# Reading a nanobody's interface with SmtB

The target is the putative transcriptional repressor SmtB from Negativicutes: MALETQAPKLSQEYIQPLADVFKVLGDPTRLRILRLLMNGEVCVRCISEELGMGQSAVSHQLRILRDARLVQFRREGKNVQYSLADAHVFTLLNVGLEHVAE

The starting nanobody, numbered sequentially rather than by an antibody scheme: QVQLVESGGGLVQAGGSLRLSCAASGFTKDYFHSAWFRRAPGKEREFVAAISSSGGTTYYTDSVKGRFTISRDHAKNTVSLQMNSLRPEDTAVYYCARVLPSKGAYSDSMIAYWGQGTRVTVSA

Backbone model:
């Protein structure tokens, strides 16, 4: 008789994709990158400088995040600029941060 | 707390000019694109102009190309919209915003922060 009050509808087809998203988010390095991108659009070099990571390591993490549809990119000249994929990602991260800061 | 405050609106005759300004405060880091949107009486909000976070790329809706110029002053942390050759159809409340474009389009952009707006009235 336990009533689930989950909204929106939680169907079986979305359980595994949802779990996969949280597995990607459950990494401190990827969270540091995502937190930086909550401030806007940032190039790989700038992410590398801000976080003290090698550029190849940043690019590797960004590929994982992009494959999970958590970030997007665009070209600006020779540079590739990264940002959060959409407002849902921003909201998800913000709610998580608010919860842990309580 | 992040705040965006527009200024420079007012009443002007057709053919005249106005310069809108958007002052930003409260950002620890500000890597957003900046945009101006407007809402005319009885209409939905529409995109007017945008400038990338670096200031290297600008975009304009077709109806303002050649008349409006968006610019960014990083030292003053301001974004401006120079509006020349104003027409009565430019009458609207103009809003400054910090945005991220969706696949290069600003009309469907994510708006992270939004100002109160400044009114522009262009009389015939």

All structures and effects described here are computed predictions, plausible but untested by experiment.

## CDR1 and its neighbouring loops

The first step changes the binder's Asp30 to Trp, Tyr31 to Phe, His33 to Ala and Pro101 to Arg. Tyr31 makes backbone hydrogen bonds with target Asn39 and Glu41, His33 hydrogen-bonds to target Glu41 and Arg74, and the other two only graze the surface. The modelled interaction gets much weaker, with no reliable binding pose. Losing the His33 bonds may contribute, but the mutations cannot be judged separately.

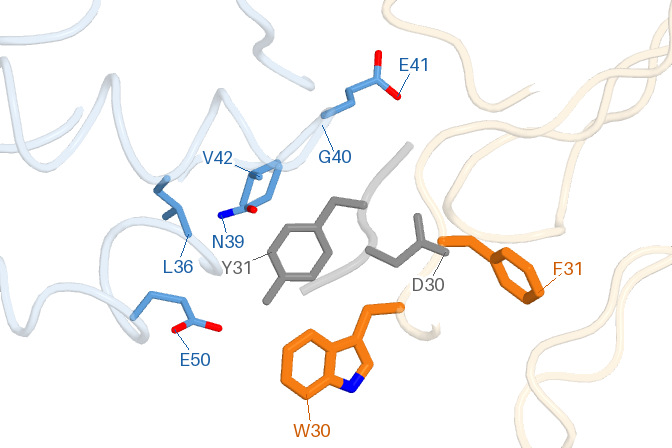
Tyr31 to Phe and Asp30 to Trp on the earlier pose, with old side chains gray, new ones orange, and target residues including Asn39 and Glu41 blue. Dashes in these pictures mark polar contacts in a single prediction; the text counts only contacts that most of the models share.

The start remains the parent sequence, the best design so far, and now takes Lys29 to Thr, Tyr31 to Thr, Thr57 to His and Lys103 to Leu. Lys29 rests against target Asn39 and forms a salt bridge with target Glu50, while Thr57 and Lys103 have no lasting contacts. Again the modelled interaction is far weaker and the pose uncertain, possibly because of the two CDR1 changes.

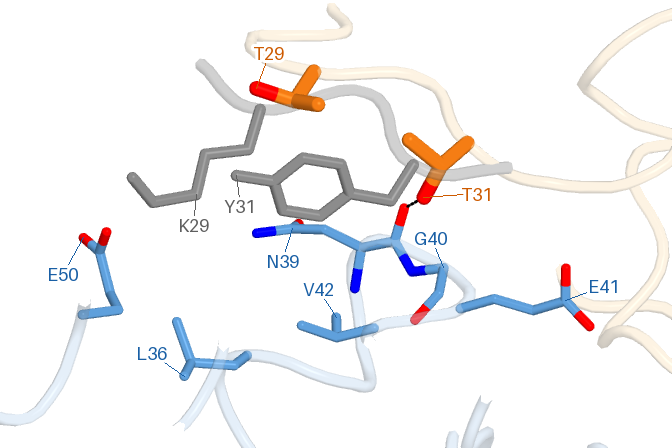
Tyr31 to Thr and Lys29 to Thr near target Asn39, Glu41 and Glu50.

Lys29 to Leu alone replaces the partner of target Glu50. This greatly weakens the modelled interaction, leaving no clear pose. Leucine offers bulk but no charge, which suggests that the salt bridge matters.

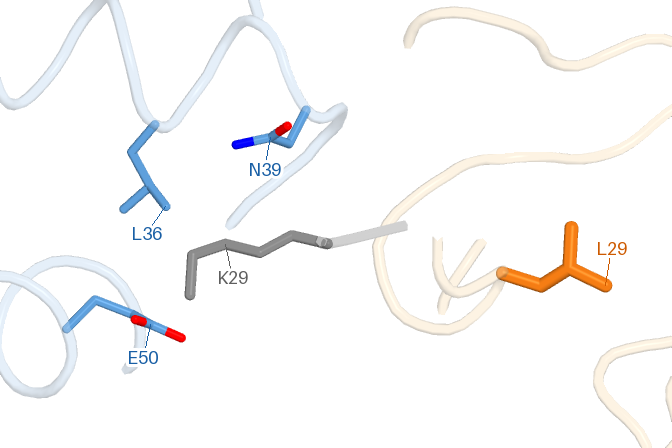
Lys29 to Leu on the parent's pose, near target Asn39 and Glu50.

Next comes Tyr31 to Phe by itself, removing a hydroxyl from a residue lying against target Asn39 and Gly40. The modelled interaction becomes much weaker, without a dependable pose. The contacts do not explain this, since phenylalanine could make the same backbone bonds.

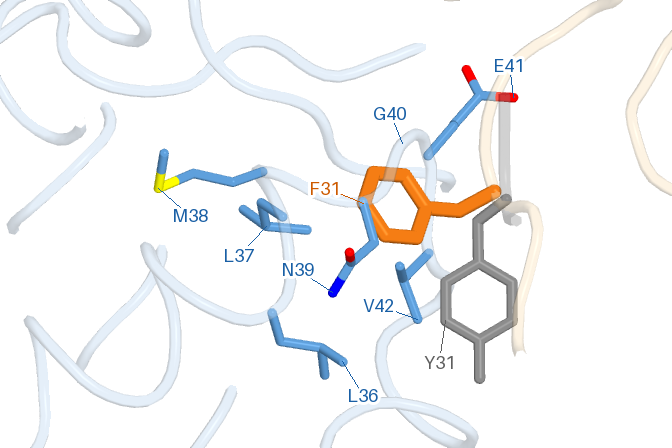
Tyr31 to Phe on the parent's pose, beside target Asn39, Gly40 and Glu41.

Another step combines Lys29 to Ser, Phe32 to Leu, Ser52 to His and Pro101 to Asp. Lys29 holds its salt bridge, Phe32 covers target Asn39 and Gly40, and the others touch only lightly. The result is a far weaker modelled interaction and no settled pose. The missing Lys29 charge is one likely cause.

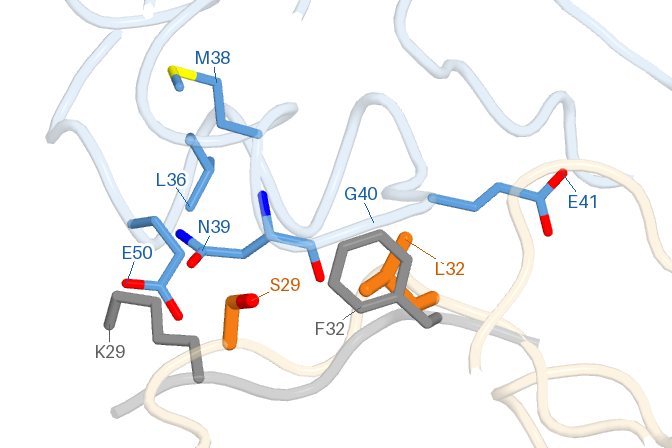
Lys29 to Ser and Phe32 to Leu on the parent's pose, near target Asn39, Gly40 and Glu50.

## CDR3 and the wider binding face

Pro101 to Thr alters a CDR3 residue that just brushes target Gln72. The modelled interaction weakens and the pose becomes uncertain. So light a contact explains little, but proline restricts the backbone and may help shape the loop.

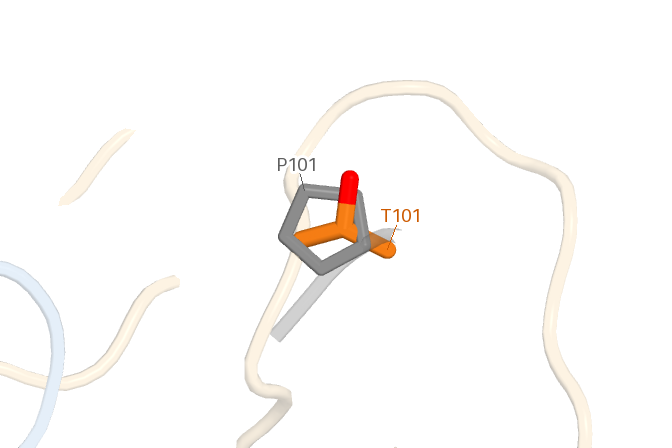
Pro101 to Thr on the parent's pose, with no target residue close enough to draw.

The following step makes Tyr31 to Arg, Ser53 to Gly, Pro101 to Gly and Ala112 to Val. Tyr31 pairs with the target backbone, Ser53 and Pro101 skim target Glu41 and Gln72 respectively, and Ala112 has no steady partner. The modelled interaction gets stronger, and this becomes the parent sequence.

Arg31 keeps the backbone bonds, lies against target Gly40 and Val42, and adds a salt bridge to target Glu50. Val112 meets target Ala87 and Phe90, and binder His33 now leans on target Arg74. The glycines make little contact. Charge pairing and hydrophobic packing are both plausible sources of the gain, though neither is isolated here.

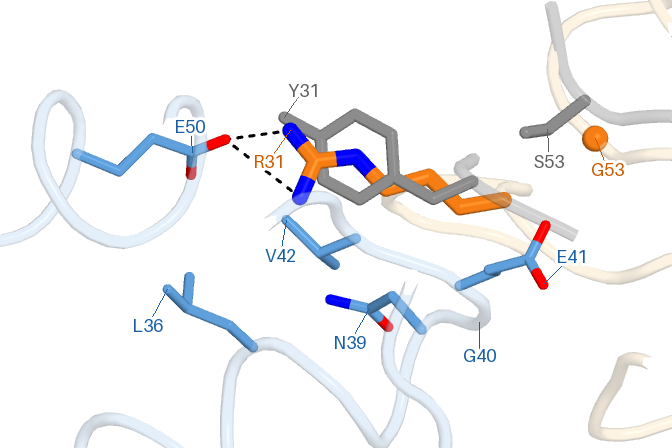
Tyr31 to Arg and Ser53 to Gly, with target Glu41, Val42 and Glu50.

This parent receives Phe32 to Ile, His33 to Glu, Thr57 to Asp and Leu100 to Phe. Phe32 and His33 have their earlier partners, Thr57 hydrogen-bonds to target Glu76, and Leu100 sits against target Leu84 and Asp86. A much weaker modelled interaction follows, with no trustworthy pose. The new carboxylates may be repelled by target Glu41 and Glu76.

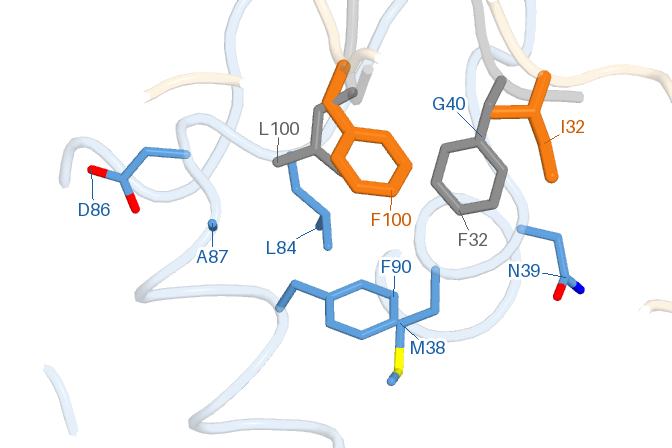
Leu100 to Phe and Phe32 to Ile on the parent's pose, near target Asn39, Leu84 and Asp86.

Arg31 to Leu, Thr57 to Lys, Leu100 to Ile and Ser109 to Lys come next. The first three contact target Glu50, Glu76 and Leu84 respectively, and Ser109 pairs its backbone with target Ala87. The modelled interaction weakens sharply and no firm pose emerges. Losing the arginine's salt bridge is one possible reason among several.

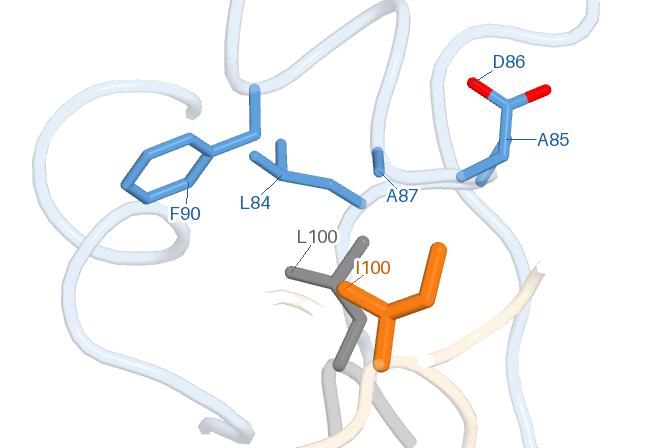
Leu100 to Ile on the parent's pose, beside target Leu84 and Asp86.

The same parent then takes Arg31 to Asn, Phe32 to Gln, Thr57 to Ser and Met110 to Asn. Besides the contacts already described, this involves Met110's packing against target Ala85 and Asp86. The modelled interaction is much weaker, its pose unresolved. Neutral amides probably substitute poorly for both a positive charge and hydrophobic bulk.

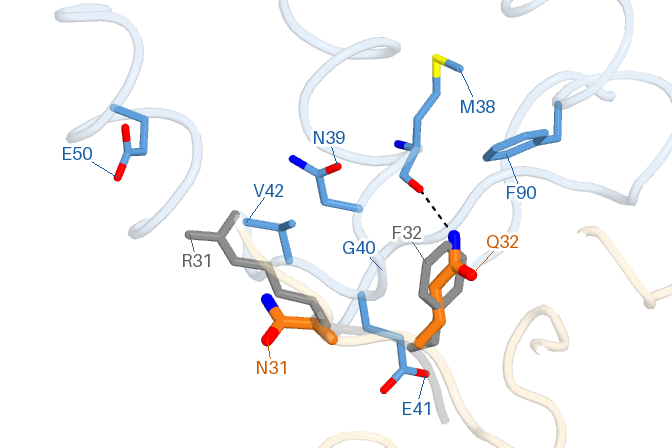
Arg31 to Asn and Phe32 to Gln near target Asn39, Gly40 and Glu50.

## Around target Asn39, Gln72 and Arg74

Asp30 to His changes a residue in only glancing contact with target Asn39. The modelled interaction gets far weaker, and the binder cannot be placed reliably. The contacts offer no explanation, although aspartate might support the conformation of CDR1.

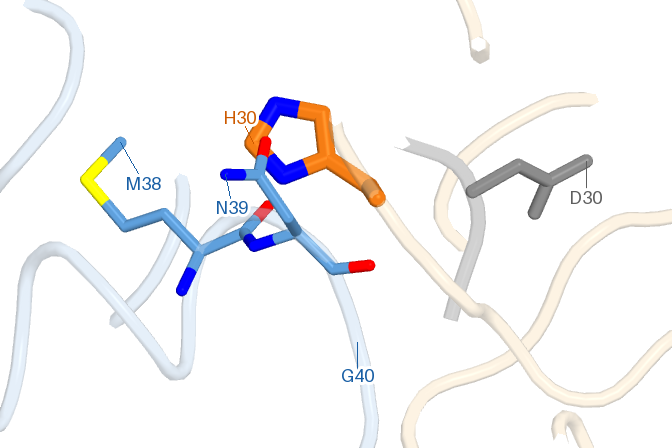
Asp30 to His on the parent's pose, near target Met38, Asn39 and Gly40.

Gly101 to Pro restores the starting residue where glycine scarcely reaches target Glu41 and Ser83. This strengthens the modelled interaction and is carried forward. Pro101 makes a backbone hydrogen bond to target Gln72 and rests on target Ser83, perhaps because its ring steadies the loop. The earlier combined gain therefore probably came despite Gly101.

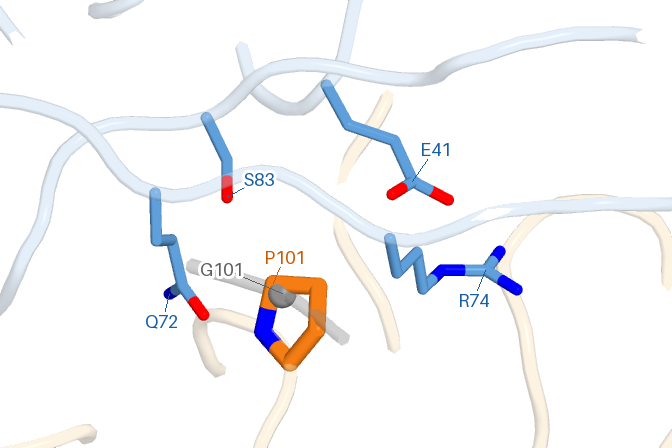
Gly101 to Pro among target Glu41, Gln72, Arg74 and Ser83.

Pro101 to Val now replaces that ring, next to target Gln72 and Ser83, with a branched side chain. The modelled interaction becomes much weaker. Valine lies against target Arg74 instead, and binder His33 loses its hydrogen bond to that arginine, although Val112 gains contact with target Ala87. Proline's advantage over threonine, glycine and valine points to backbone geometry.

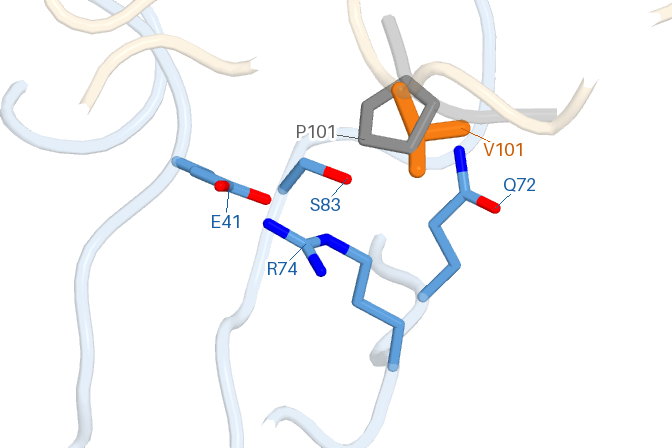
Pro101 to Val among target Gln72, Arg74 and Ser83.

His33 to Trp enlarges a residue that both touches and hydrogen-bonds to target Glu41 and Arg74. The modelled interaction grows stronger, so Trp33 joins the parent sequence. It keeps a hydrogen bond to Glu41 and lies against Arg74 without bonding to it. The broad indole ring may suit arginine's flat, charged end while still supplying a hydrogen-bond donor.

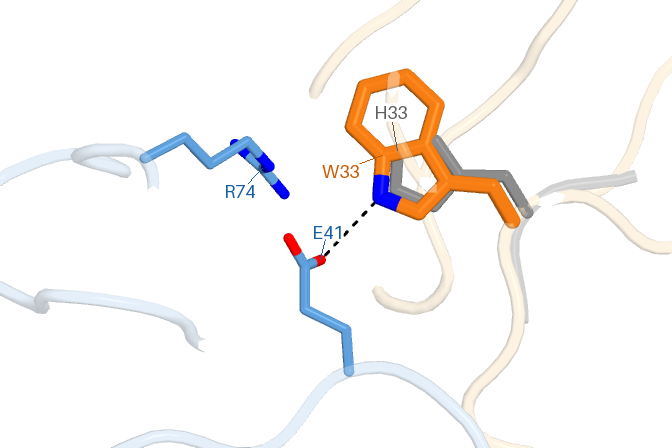
His33 to Trp beside target Glu41 and Arg74.

## CDR3 and the helix at target Ala87

Asp108 to Thr alters a position with no persistent target contact. The modelled interaction is essentially unchanged, and the parent keeps Asp108. Threonine finds no partner either, which probably explains the indifference.

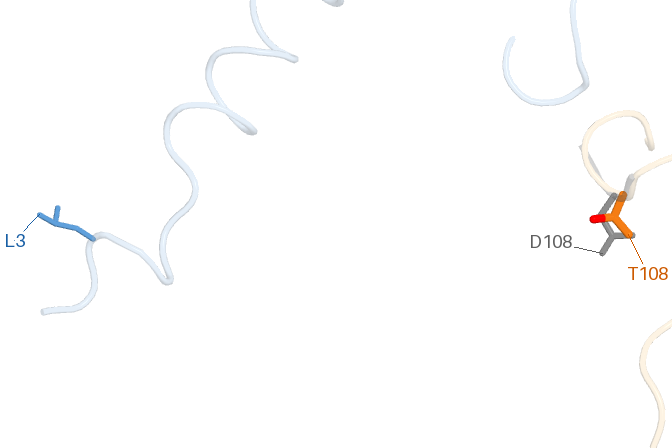
Asp108 to Thr, with target Leu3.

Val112 to Asp swaps the side chain resting on target Phe90. The modelled interaction weakens greatly and loses its defined pose. Placing a carboxylate against an aromatic ring likely costs hydration with no opposite charge to compensate.

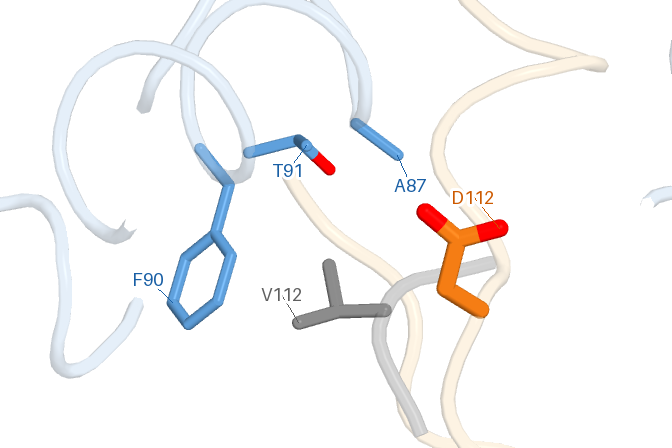
Val112 to Asp on the parent's pose, near target Ala87, Phe90 and Thr91.

Lys29 to Ser, Leu100 to His, Asp108 to Ser and Ser109 to Arg arrive together. Lys29 pairs with target Glu50, Leu100 touches target Leu84 and Asp86, Asp108 is free, and Ser109 bonds to target Ala87. The modelled interaction comes out far weaker, with no convincing pose. The lost Lys29 salt bridge is again a suspect, though the CDR3 changes may contribute.

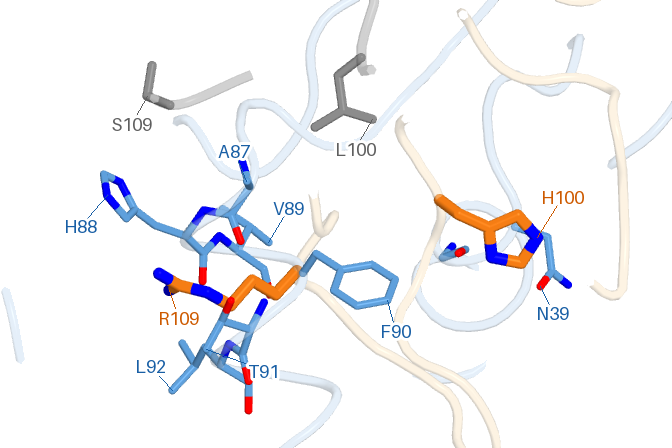
Leu100 to His and Ser109 to Arg on the parent's pose, near target Ala87, His88 and Phe90.

## The whole interface

The best design carries Tyr31 to Arg, His33 to Trp, Ser53 to Gly and Ala112 to Val, and its modelled interaction is much stronger than the start's, with a confidently predicted interface.

Its sequence is: QVQLVESGGGLVQAGGSLRLSCAASGFTKDRFWSAWFRRAPGKEREFVAAISGSGGTTYYTDSVKGRFTISRDHAKNTVSLQMNSLRPEDTAVYYCARVLPSKGAYSDSMIVYWGQGTRVTVSA

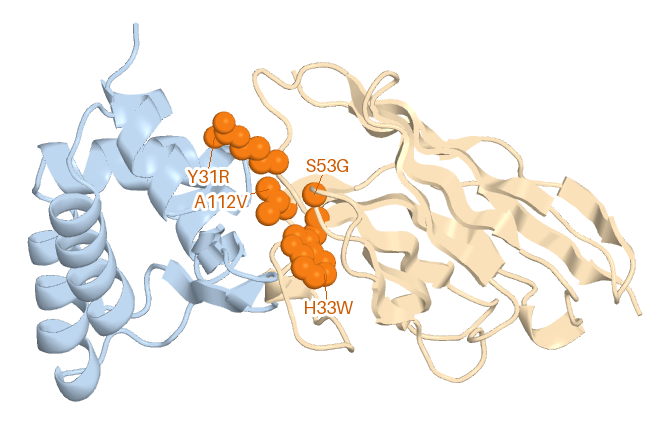
The final complex, with the target pale blue, the binder pale orange and side chains that differ from the start as orange spheres.

The predictions favor positive side chains at binder positions 29 and 31, both reaching target Glu50, with the backbone of 31 bonded to target Asn39 and Glu41. They also favor a large aromatic hydrogen-bond donor at 33 against target Glu41 and Arg74, proline at 101 beside target Gln72 and Ser83, and a hydrophobic residue such as valine at 112 on target Phe90. The binder's Phe32, Leu100 and Met110 add packing, while Ser54 and Ser109 hydrogen-bond to target Glu76 and Ala87 respectively, though none of these is varied alone.

The predictions argue against neutralizing Lys29, replacing Pro101 or putting an acid at 112, and less certainly against acids facing the target's glutamates. Even a lightly contacting loop residue such as Asp30 should not be assumed free to change.